# Editing an antibody against D-aminoacyl-tRNA deacylase

The target is D-aminoacyl-tRNA deacylase from Gammaproteobacteria: MIGLIQRVNHASVAVGDETIAKIGYGLLAFIAVEKHDTENEVDKLLKRMLGYRILTDKAGKMNWGLKDTRCELLLVPQFTLAAMHTQKKGLRPSFDKAALPEHGEQLFDYMYEQAVKAHAHVQKGKFGADMQVTLTNDGPATFVLQASPEEEDGRSVAARAKIKIKTKGRLRK

The starting design is an antibody Fv: VH: EVQLQESGPSLVKPSQTLSLTCSVTGVSIIVAQQNWIRKFPGNKFEYMGYIDDEEDIYYNPSLKSRISFTRDTSKNQFYLKLNSVTTEDTATYYCAIGNFAIWGAGTTVTVSS VL: DVVMTQSPVSLPVSLGDQASISCRSSQSLELKEGINLLHWFLQKPGQSPKLLIYKASNRQSGVPDRFSGSGSGTDFTFKISRVEAEDLGVYFCFQSASLPRTFGGGTKLEIK

Predicted structure:
Amino acid sequence: MIGLIQRVNHASVAVGDETIAKIGYGLLAFIAVEKHDTENEVDKLLKRMLGYRILTDKAGKMNWGLKDTRCELLLVPQFTLAAMHTQKKGLRPSFDKAALPEHGEQLFDYMYEQAVKAHAHVQKGKFGADMQVTLTNDGPATFVLQASPEEEDGRSVAARAKIKIKTKGRLRK
Amino acid sequence: EVQLQESGPSLVKPSQTLSLTCSVTGVSIIVAQQNWIRKFPGNKFEYMGYIDDEEDIYYNPSLKSRISFTRDTSKNQFYLKLNSVTTEDTATYYCAIGNFAIWGAGTTVTVSS
Amino acid sequence: DVVMTQSPVSLPVSLGDQASISCRSSQSLELKEGINLLHWFLQKPGQSPKLLIYKASNRQSGVPDRFSGSGSGTDFTFKISRVEAEDLGVYFCFQSASLPRTFGGGTKLEIK
């Protein structure tokens, strides 16, 4: 299971002309369910997202996570994160790792149900909908988190586990 | 549907170790930060700390390393130990999760000889 | 530690009155502009605390709209527009902006 998380000043999801979810300061999380994911991978990924200390204090230090605050979480289903890059040099993405739609929806809904029990301010997108996602990335701060049955010990590809744009002058201001 | 229940002794002698259990139903403690809070006689609360996992624990410095938190995710329980108790540790002890939206009923512990 | 000072200590009211409770912190509770990590609880006799207001001004799910919160930085106010019998008890402010997290001394809302 893959989560691409962004620290945002605000984010929203619209379907057609209707805003269906909106958050202020917090995290926007794009979620891809993979073929062999279970509720265990949901729990592991959700724990990491809620506890990941990337919210800044007044001094600009990343000392706080969602668990430490009541800042907001927006969960958006995004199966395209499961795209295979590639032993093949084709320009067409492969989604062979993605869960089938029924399994993907079941685990996304389970993630939402657990999230609202663990954290007070959770909203979600609509699985399978054509969504327009609007956000202002704060920082920017963007991270890729993963939980899979093959990577139980928490080791992930460093570039995928943590993508952080670091310009010392920008991040420290 | 999410419920917390504290359990443990109601009476502990000075210099002994206080041990409390928080049992959680309705949500996995894997995903929820587990907090301990106590309320002294006279309506004074003290935040004791939290456990997120075995590597992410906060203890209130006022407890001067007398306190430890552990958990058992297979039982969906988390634990408090407070060493070398005195009469000043007499309080009602609460566990809480969900950014303090969900509390146990509390358990009153008296420290006396 | 961040010191939380509530006033008044006791607030006698008649049913249907407005009630107003002040909470002042020794340090700013602002995480970021517009975001204040100050929360309000009610504890009734023999019960655990109940969260009413979070982040200074947001009502917890299931809390009636007669409860409100306001303020920023170091000065915060909790209000009940029309006191009902079920609102009686002790109100606490609580900060989560600094560790250890700390509570105010409480305000007892009671009938005149």

All structures and binding outcomes here are computed, not measured. Numbering is sequential along each chain.

The heavy chain rests against target helices bearing Lys47, Lys67 and Ala118, with heavy-chain Asn99 hydrogen-bonding to the target's backbone. The light chain covers target Tyr25, Trp64 and Arg70.

## 1. Heavy-chain 31, light-chain 31

Would isoleucine in place of heavy-chain Val31, with phenylalanine in place of light-chain Leu31, outcompete the start?

Yes, it is predicted to, and becomes the running best. In CDR-H1, isoleucine adds target Gln114 to valine's contacts. In CDR-L1, phenylalanine reaches beyond target Tyr25 and Trp64 to Leu55, Thr56, Asp57 and Thr69, and forms a backbone hydrogen bond with Lys58. Fuller packing probably helps, though neither edit is tested alone.

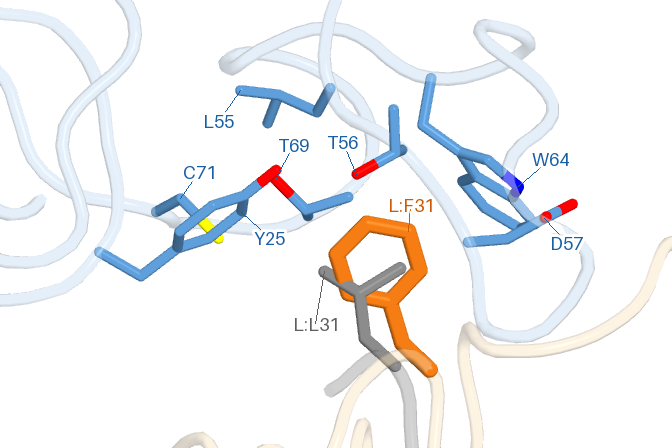
Phenylalanine in place of light-chain Leu31 near target Tyr25, Leu55 and Trp64, with the old side chain gray, the new orange and target residues blue. Dashes in these pictures mark polar contacts in a single prediction; the text goes by what most predictions agree on, which may be fewer bonds.

## 2. Light-chain 31 and 96

Would alanine in place of light-chain Phe31, with phenylalanine in place of light-chain Ser96, mature affinity?

No, predicted affinity erodes. Alanine keeps only target Trp64. Phe96 in CDR-L3 reaches target Thr69, but apparently cannot replace the lost ring's broad contact.

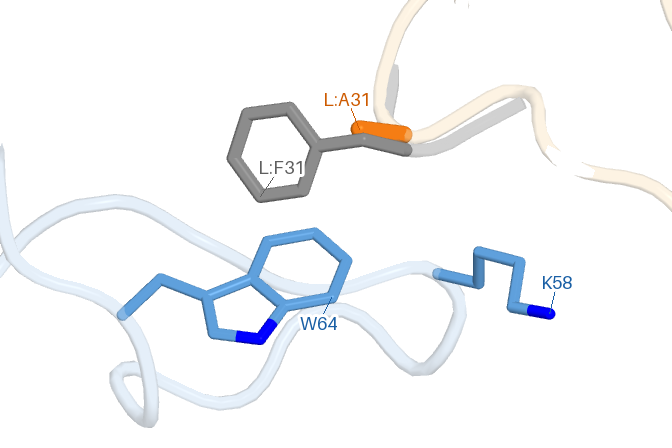
Alanine in place of light-chain Phe31 near target Lys58 and Trp64, with the old binder laid onto the new pose.

## 3. Heavy-chain 56, light-chain 31

Does leucine in place of heavy-chain Asp56, with asparagine in place of light-chain Phe31, improve or worsen binding?

It greatly worsens predicted binding. The mutant cannot be placed reliably, so its contacts are unknown. It gives up both the ring and Asp56's salt bridges to target Arg53 and Lys67; either loss could matter.

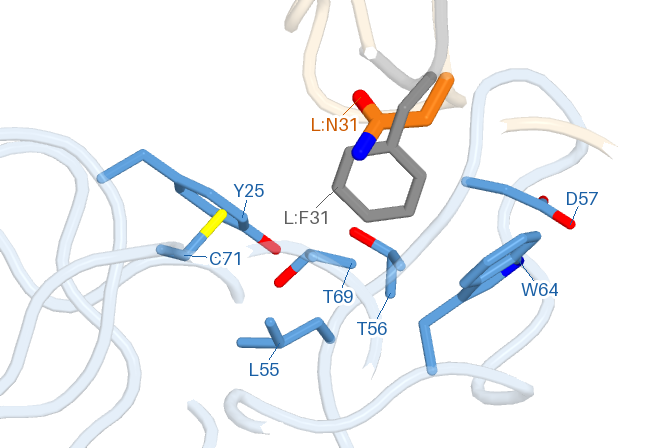
Asparagine in place of light-chain Phe31, laid onto the earlier pose near target Tyr25, Leu55 and Trp64.

## 4. Heavy-chain 52

With phenylalanine in place of heavy-chain Asp52, does the binder attach better?

Yes, the modelled attachment is better, and the edit is kept. This CDR-H2 position trades salt bridges with target Arg53 and Lys67 for packing against Lys47, Gly51 and Lys67. Lysine's long hydrocarbon stem and glycine's lack of a side chain plausibly make a good seat for a ring.

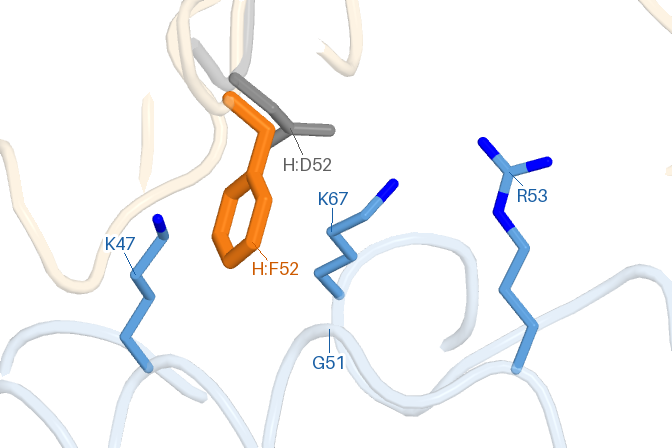
Phenylalanine in place of heavy-chain Asp52, with target Lys47, Gly51, Arg53 and Lys67.

## 5. Heavy-chain 26 and 52

Is methionine in place of heavy-chain Gly26, with leucine in place of heavy-chain Phe52, enhancing, neutral or detrimental?

Detrimental to predicted affinity. Methionine merely preserves glycine's backbone hydrogen bond to target Lys117. Leucine touches target Lys47 and Lys67 but misses Gly51, suggesting that it covers this patch less well than a ring.

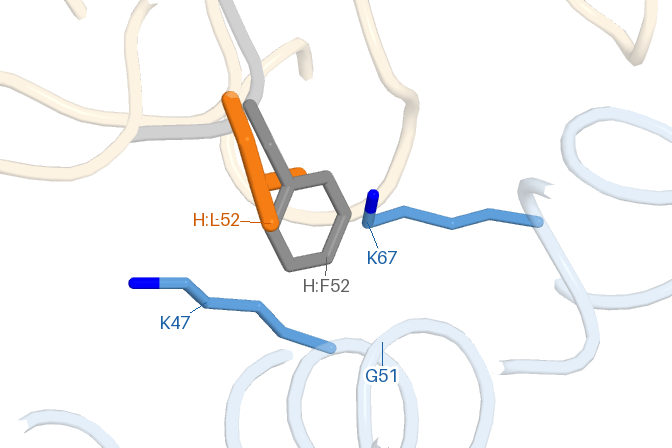
Leucine in place of heavy-chain Phe52, with target Lys47, Gly51 and Lys67.

## 6. Heavy-chain 33, light-chain 32

Does proline in place of heavy-chain Gln33, with arginine in place of light-chain Lys32, improve binding?

No, the prediction is roughly neutral, and the running best stays. Proline loses a hydrogen bond to target Asp68. Arginine keeps the salt bridge to target Asp138 and adds hydrogen bonds to Tyr25 and the Thr56 backbone. The effects may cancel, or both be small.

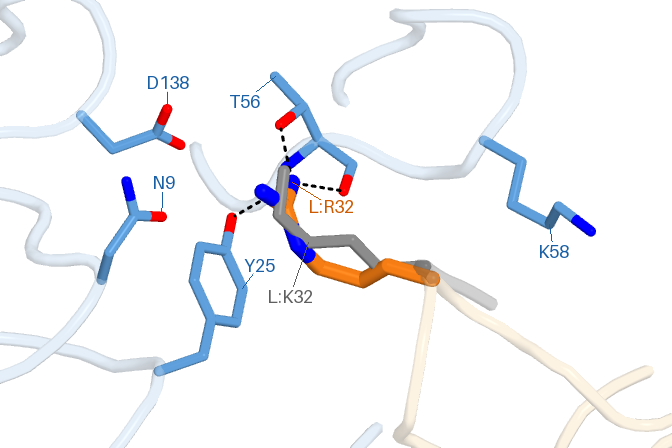
Arginine in place of light-chain Lys32, with target Tyr25, Thr56 and Asp138.

## 7. Light-chain 32 and 99

Would valine in place of light-chain Lys32, with alanine in place of light-chain Leu99, outcompete the running best?

Plausibly not; they are predicted to be evenly matched. Valine still touches target Tyr25 but loses the bonds to Thr56 and Asp138, while alanine drops a faint contact with Trp64. That salt bridge seems dispensable, though new hydrogen bonds elsewhere may compensate.

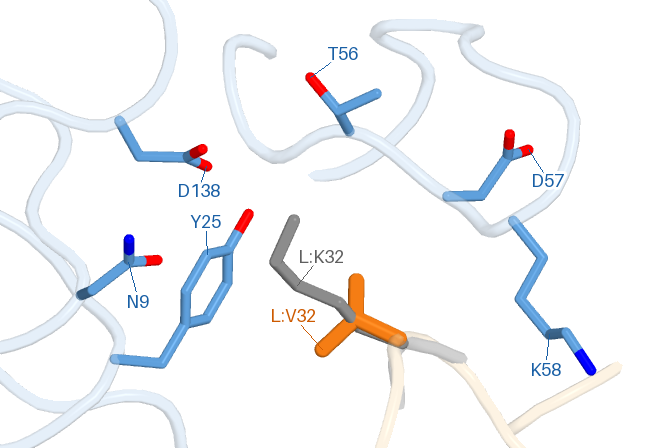
Valine in place of light-chain Lys32, with target Tyr25, Thr56 and Asp138.

## 8. Heavy-chain 52, light-chain 54

Would aspartate in place of heavy-chain Phe52, with threonine in place of light-chain Tyr54, mature affinity?

No, computed affinity falls. Aspartate regains its salt bridge to target Lys67 but leaves Lys47 and Gly51, consistent with the earlier preference for phenylalanine. In the framework, threonine still meets target Arg70 but lacks tyrosine's hydrogen bond to His121, which may add to the cost.

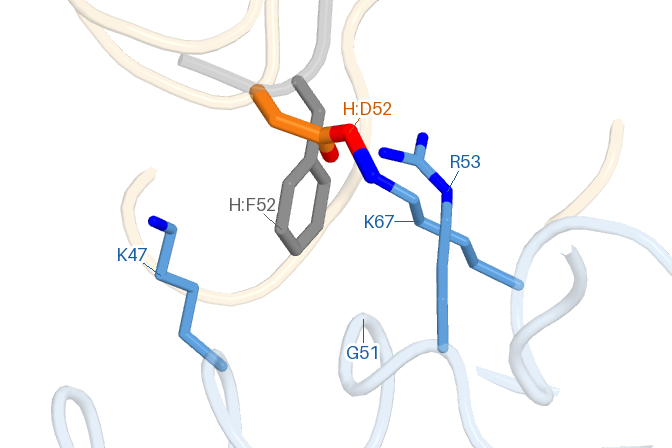
Aspartate in place of heavy-chain Phe52, with target Lys47, Gly51, Arg53 and Lys67.

## 9. Heavy-chain 28, light-chain 101

Does arginine in place of heavy-chain Ser28, with serine in place of light-chain Arg101, improve or worsen binding?

Neither; the prediction looks neutral. Where serine only grazed the target, Arg28 gains a salt bridge to Asp43 and a backbone hydrogen bond to Gln114. Ser101 loses a slight contact with target Asp68. New charge pairs need not pay, perhaps because water already satisfies those charges.

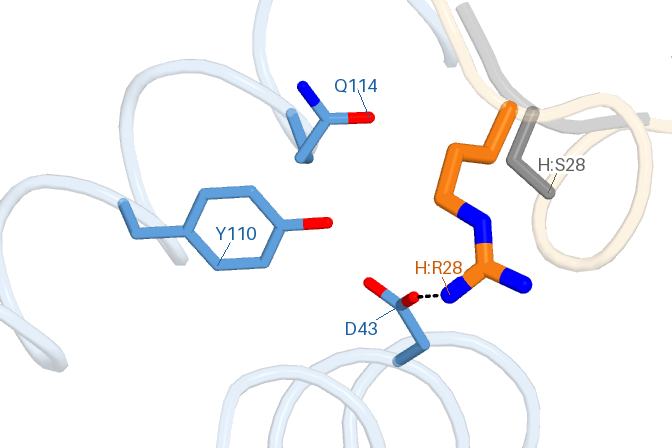
Arginine in place of heavy-chain Ser28, with target Asp43, Tyr110 and Gln114.

## 10. Heavy-chain 99

With glutamine in place of heavy-chain Asn99, does the binder attach better?

No, it is expected to attach about as before. The longer CDR-H3 amide swaps a hydrogen bond to the target's Thr69 backbone for one to Leu66, keeping those to Lys67, Arg70, His119 and Ala120. Either amide seems to serve, and asparagine stays.

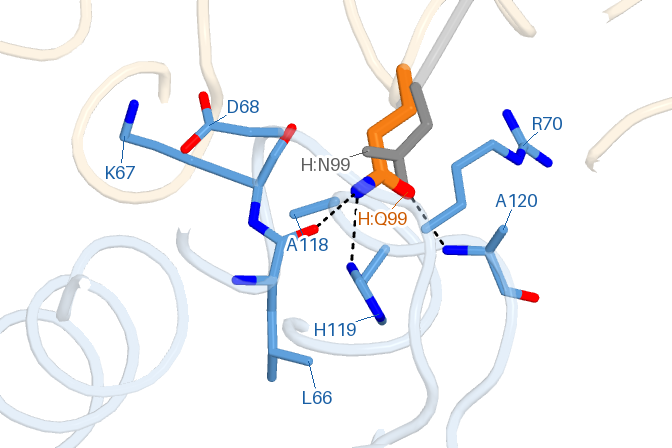
Glutamine in place of heavy-chain Asn99, with target Leu66, Lys67, Arg70, His119 and Ala120.

## 11. Heavy-chain 98 and 101

Is arginine in place of heavy-chain Gly98, with threonine in place of heavy-chain Ala101, enhancing, neutral or detrimental?

Enhancing, by prediction, and both edits carry forward. Glycine hardly reached the target, whereas arginine lies along Lys117 through Ala120 and hydrogen-bonds to the Val116 backbone. Its positive tip may suit the free carbonyls at this helix end. Threonine only brushes target Arg70 and Ala120, so arginine is the likelier contributor, though it is not tested alone.

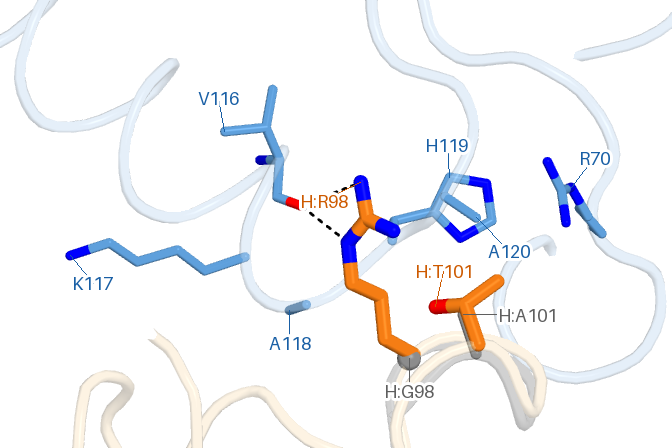
Arginine and threonine in place of heavy-chain Gly98 and Ala101, with target Arg70 and Val116 through Ala120.

## 12. Heavy-chain 31 and 52

Does leucine in place of heavy-chain Ile31, with tryptophan in place of heavy-chain Phe52, improve binding?

No, predicted binding is about level. Leucine loses target Gln114 and Ala118, while tryptophan adds Leu50 to phenylalanine's contacts. The larger ring appears to fit, but any gain may be offset.

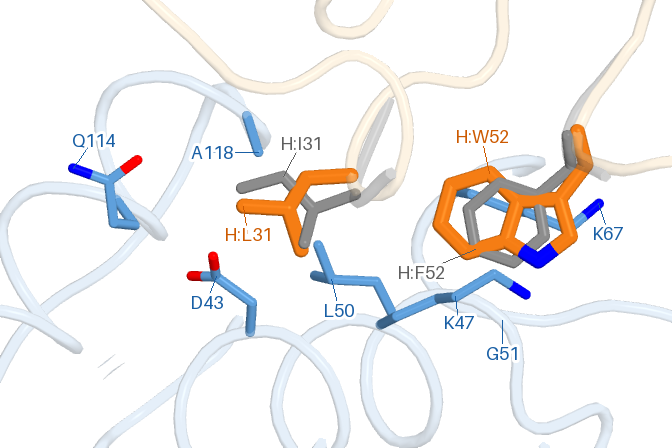
Leucine and tryptophan in place of heavy-chain Ile31 and Phe52, with target Leu50, Gly51, Gln114 and Ala118.

## 13. Heavy-chain 98 and 101

Would proline in place of heavy-chain Arg98, with aspartate in place of heavy-chain Thr101, outcompete the running best?

No, it is predicted to lose. Proline touches only target Ala118, and neighbouring heavy-chain Asn99 loses hydrogen bonds to the target's Lys67 and Ala120 backbone. Aspartate's new salt bridge to target Arg70 apparently cannot make up the difference.

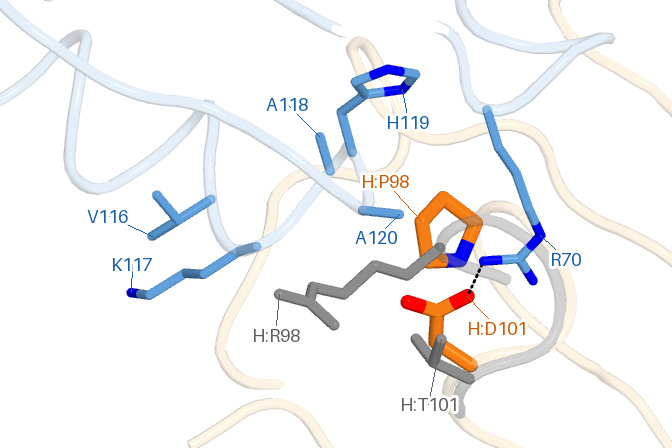
Proline and aspartate in place of heavy-chain Arg98 and Thr101, with target Arg70 and Val116 through Ala120.

## 14. Light-chain 35

Would valine in place of light-chain Ile35 mature affinity?

No, predicted affinity stays flat. The shorter CDR-L1 side chain nearly loses target Tyr25, while light-chain Phe31 picks it up, perhaps compensating.

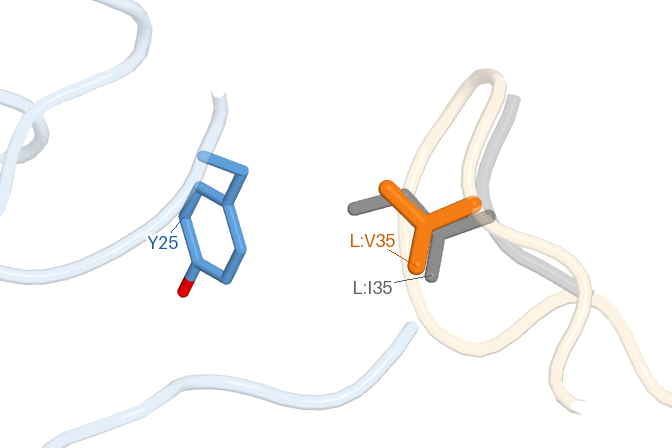
Valine in place of light-chain Ile35, with target Tyr25.

## 15. Heavy-chain 98, light-chain 54

Does proline in place of heavy-chain Arg98, with isoleucine in place of light-chain Tyr54, improve or worsen binding?

It worsens predicted binding sharply. Proline again keeps only target Ala118, and heavy-chain Asn99 loses hydrogen bonds to target His119 and Ala120. Isoleucine retains target Arg70 and adds His121. Proline is the shared suspect, but the contacts do not clearly explain this steeper fall.

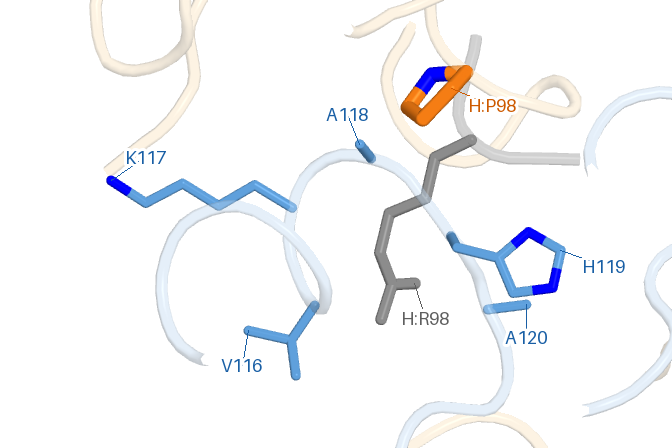
Proline in place of heavy-chain Arg98, with target Val116 through Ala120.

## The resulting design

The overall best is mutant 11, predicted to bind far better than the start. It carries heavy-chain Ile31, Phe52, Arg98 and Thr101, and light-chain Phe31: VH: EVQLQESGPSLVKPSQTLSLTCSVTGVSIIIAQQNWIRKFPGNKFEYMGYIFDEEDIYYNPSLKSRISFTRDTSKNQFYLKLNSVTTEDTATYYCAIRNFTIWGAGTTVTVSS VL: DVVMTQSPVSLPVSLGDQASISCRSSQSLEFKEGINLLHWFLQKPGQSPKLLIYKASNRQSGVPDRFSGSGSGTDFTFKISRVEAEDLGVYFCFQSASLPRTFGGGTKLEIK

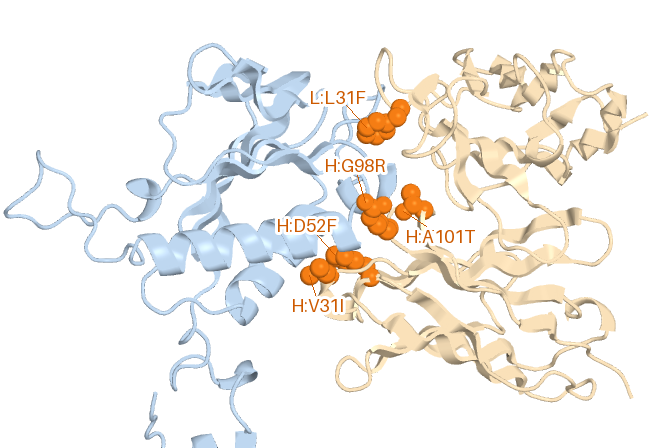
The final complex, with the target pale blue, the binder pale orange and side chains that differ from the start as orange spheres.

## What does this target want?

The predictions favor broad packing and hydrogen bonds to the target's backbone. The clearest preference is an aromatic ring at heavy-chain 52, over target Lys47, Gly51 and Lys67. Paired edits also support phenylalanine at light-chain 31, beside target Leu55 and Trp64, and arginine at heavy-chain 98, along target Val116 through Ala120.

Around these, the favored design has a branched hydrophobe at heavy-chain 31 and an amide at heavy-chain 99. It retains heavy-chain Asp56 and light-chain Tyr54, which are replaced only in losing pairs.

The predictions argue against small or polar residues at light-chain 31, aspartate or probably leucine at heavy-chain 52, and proline at heavy-chain 98. No mutant that adds a salt bridge at an edited position comes out ahead, so charge pairing alone looks a poor guide.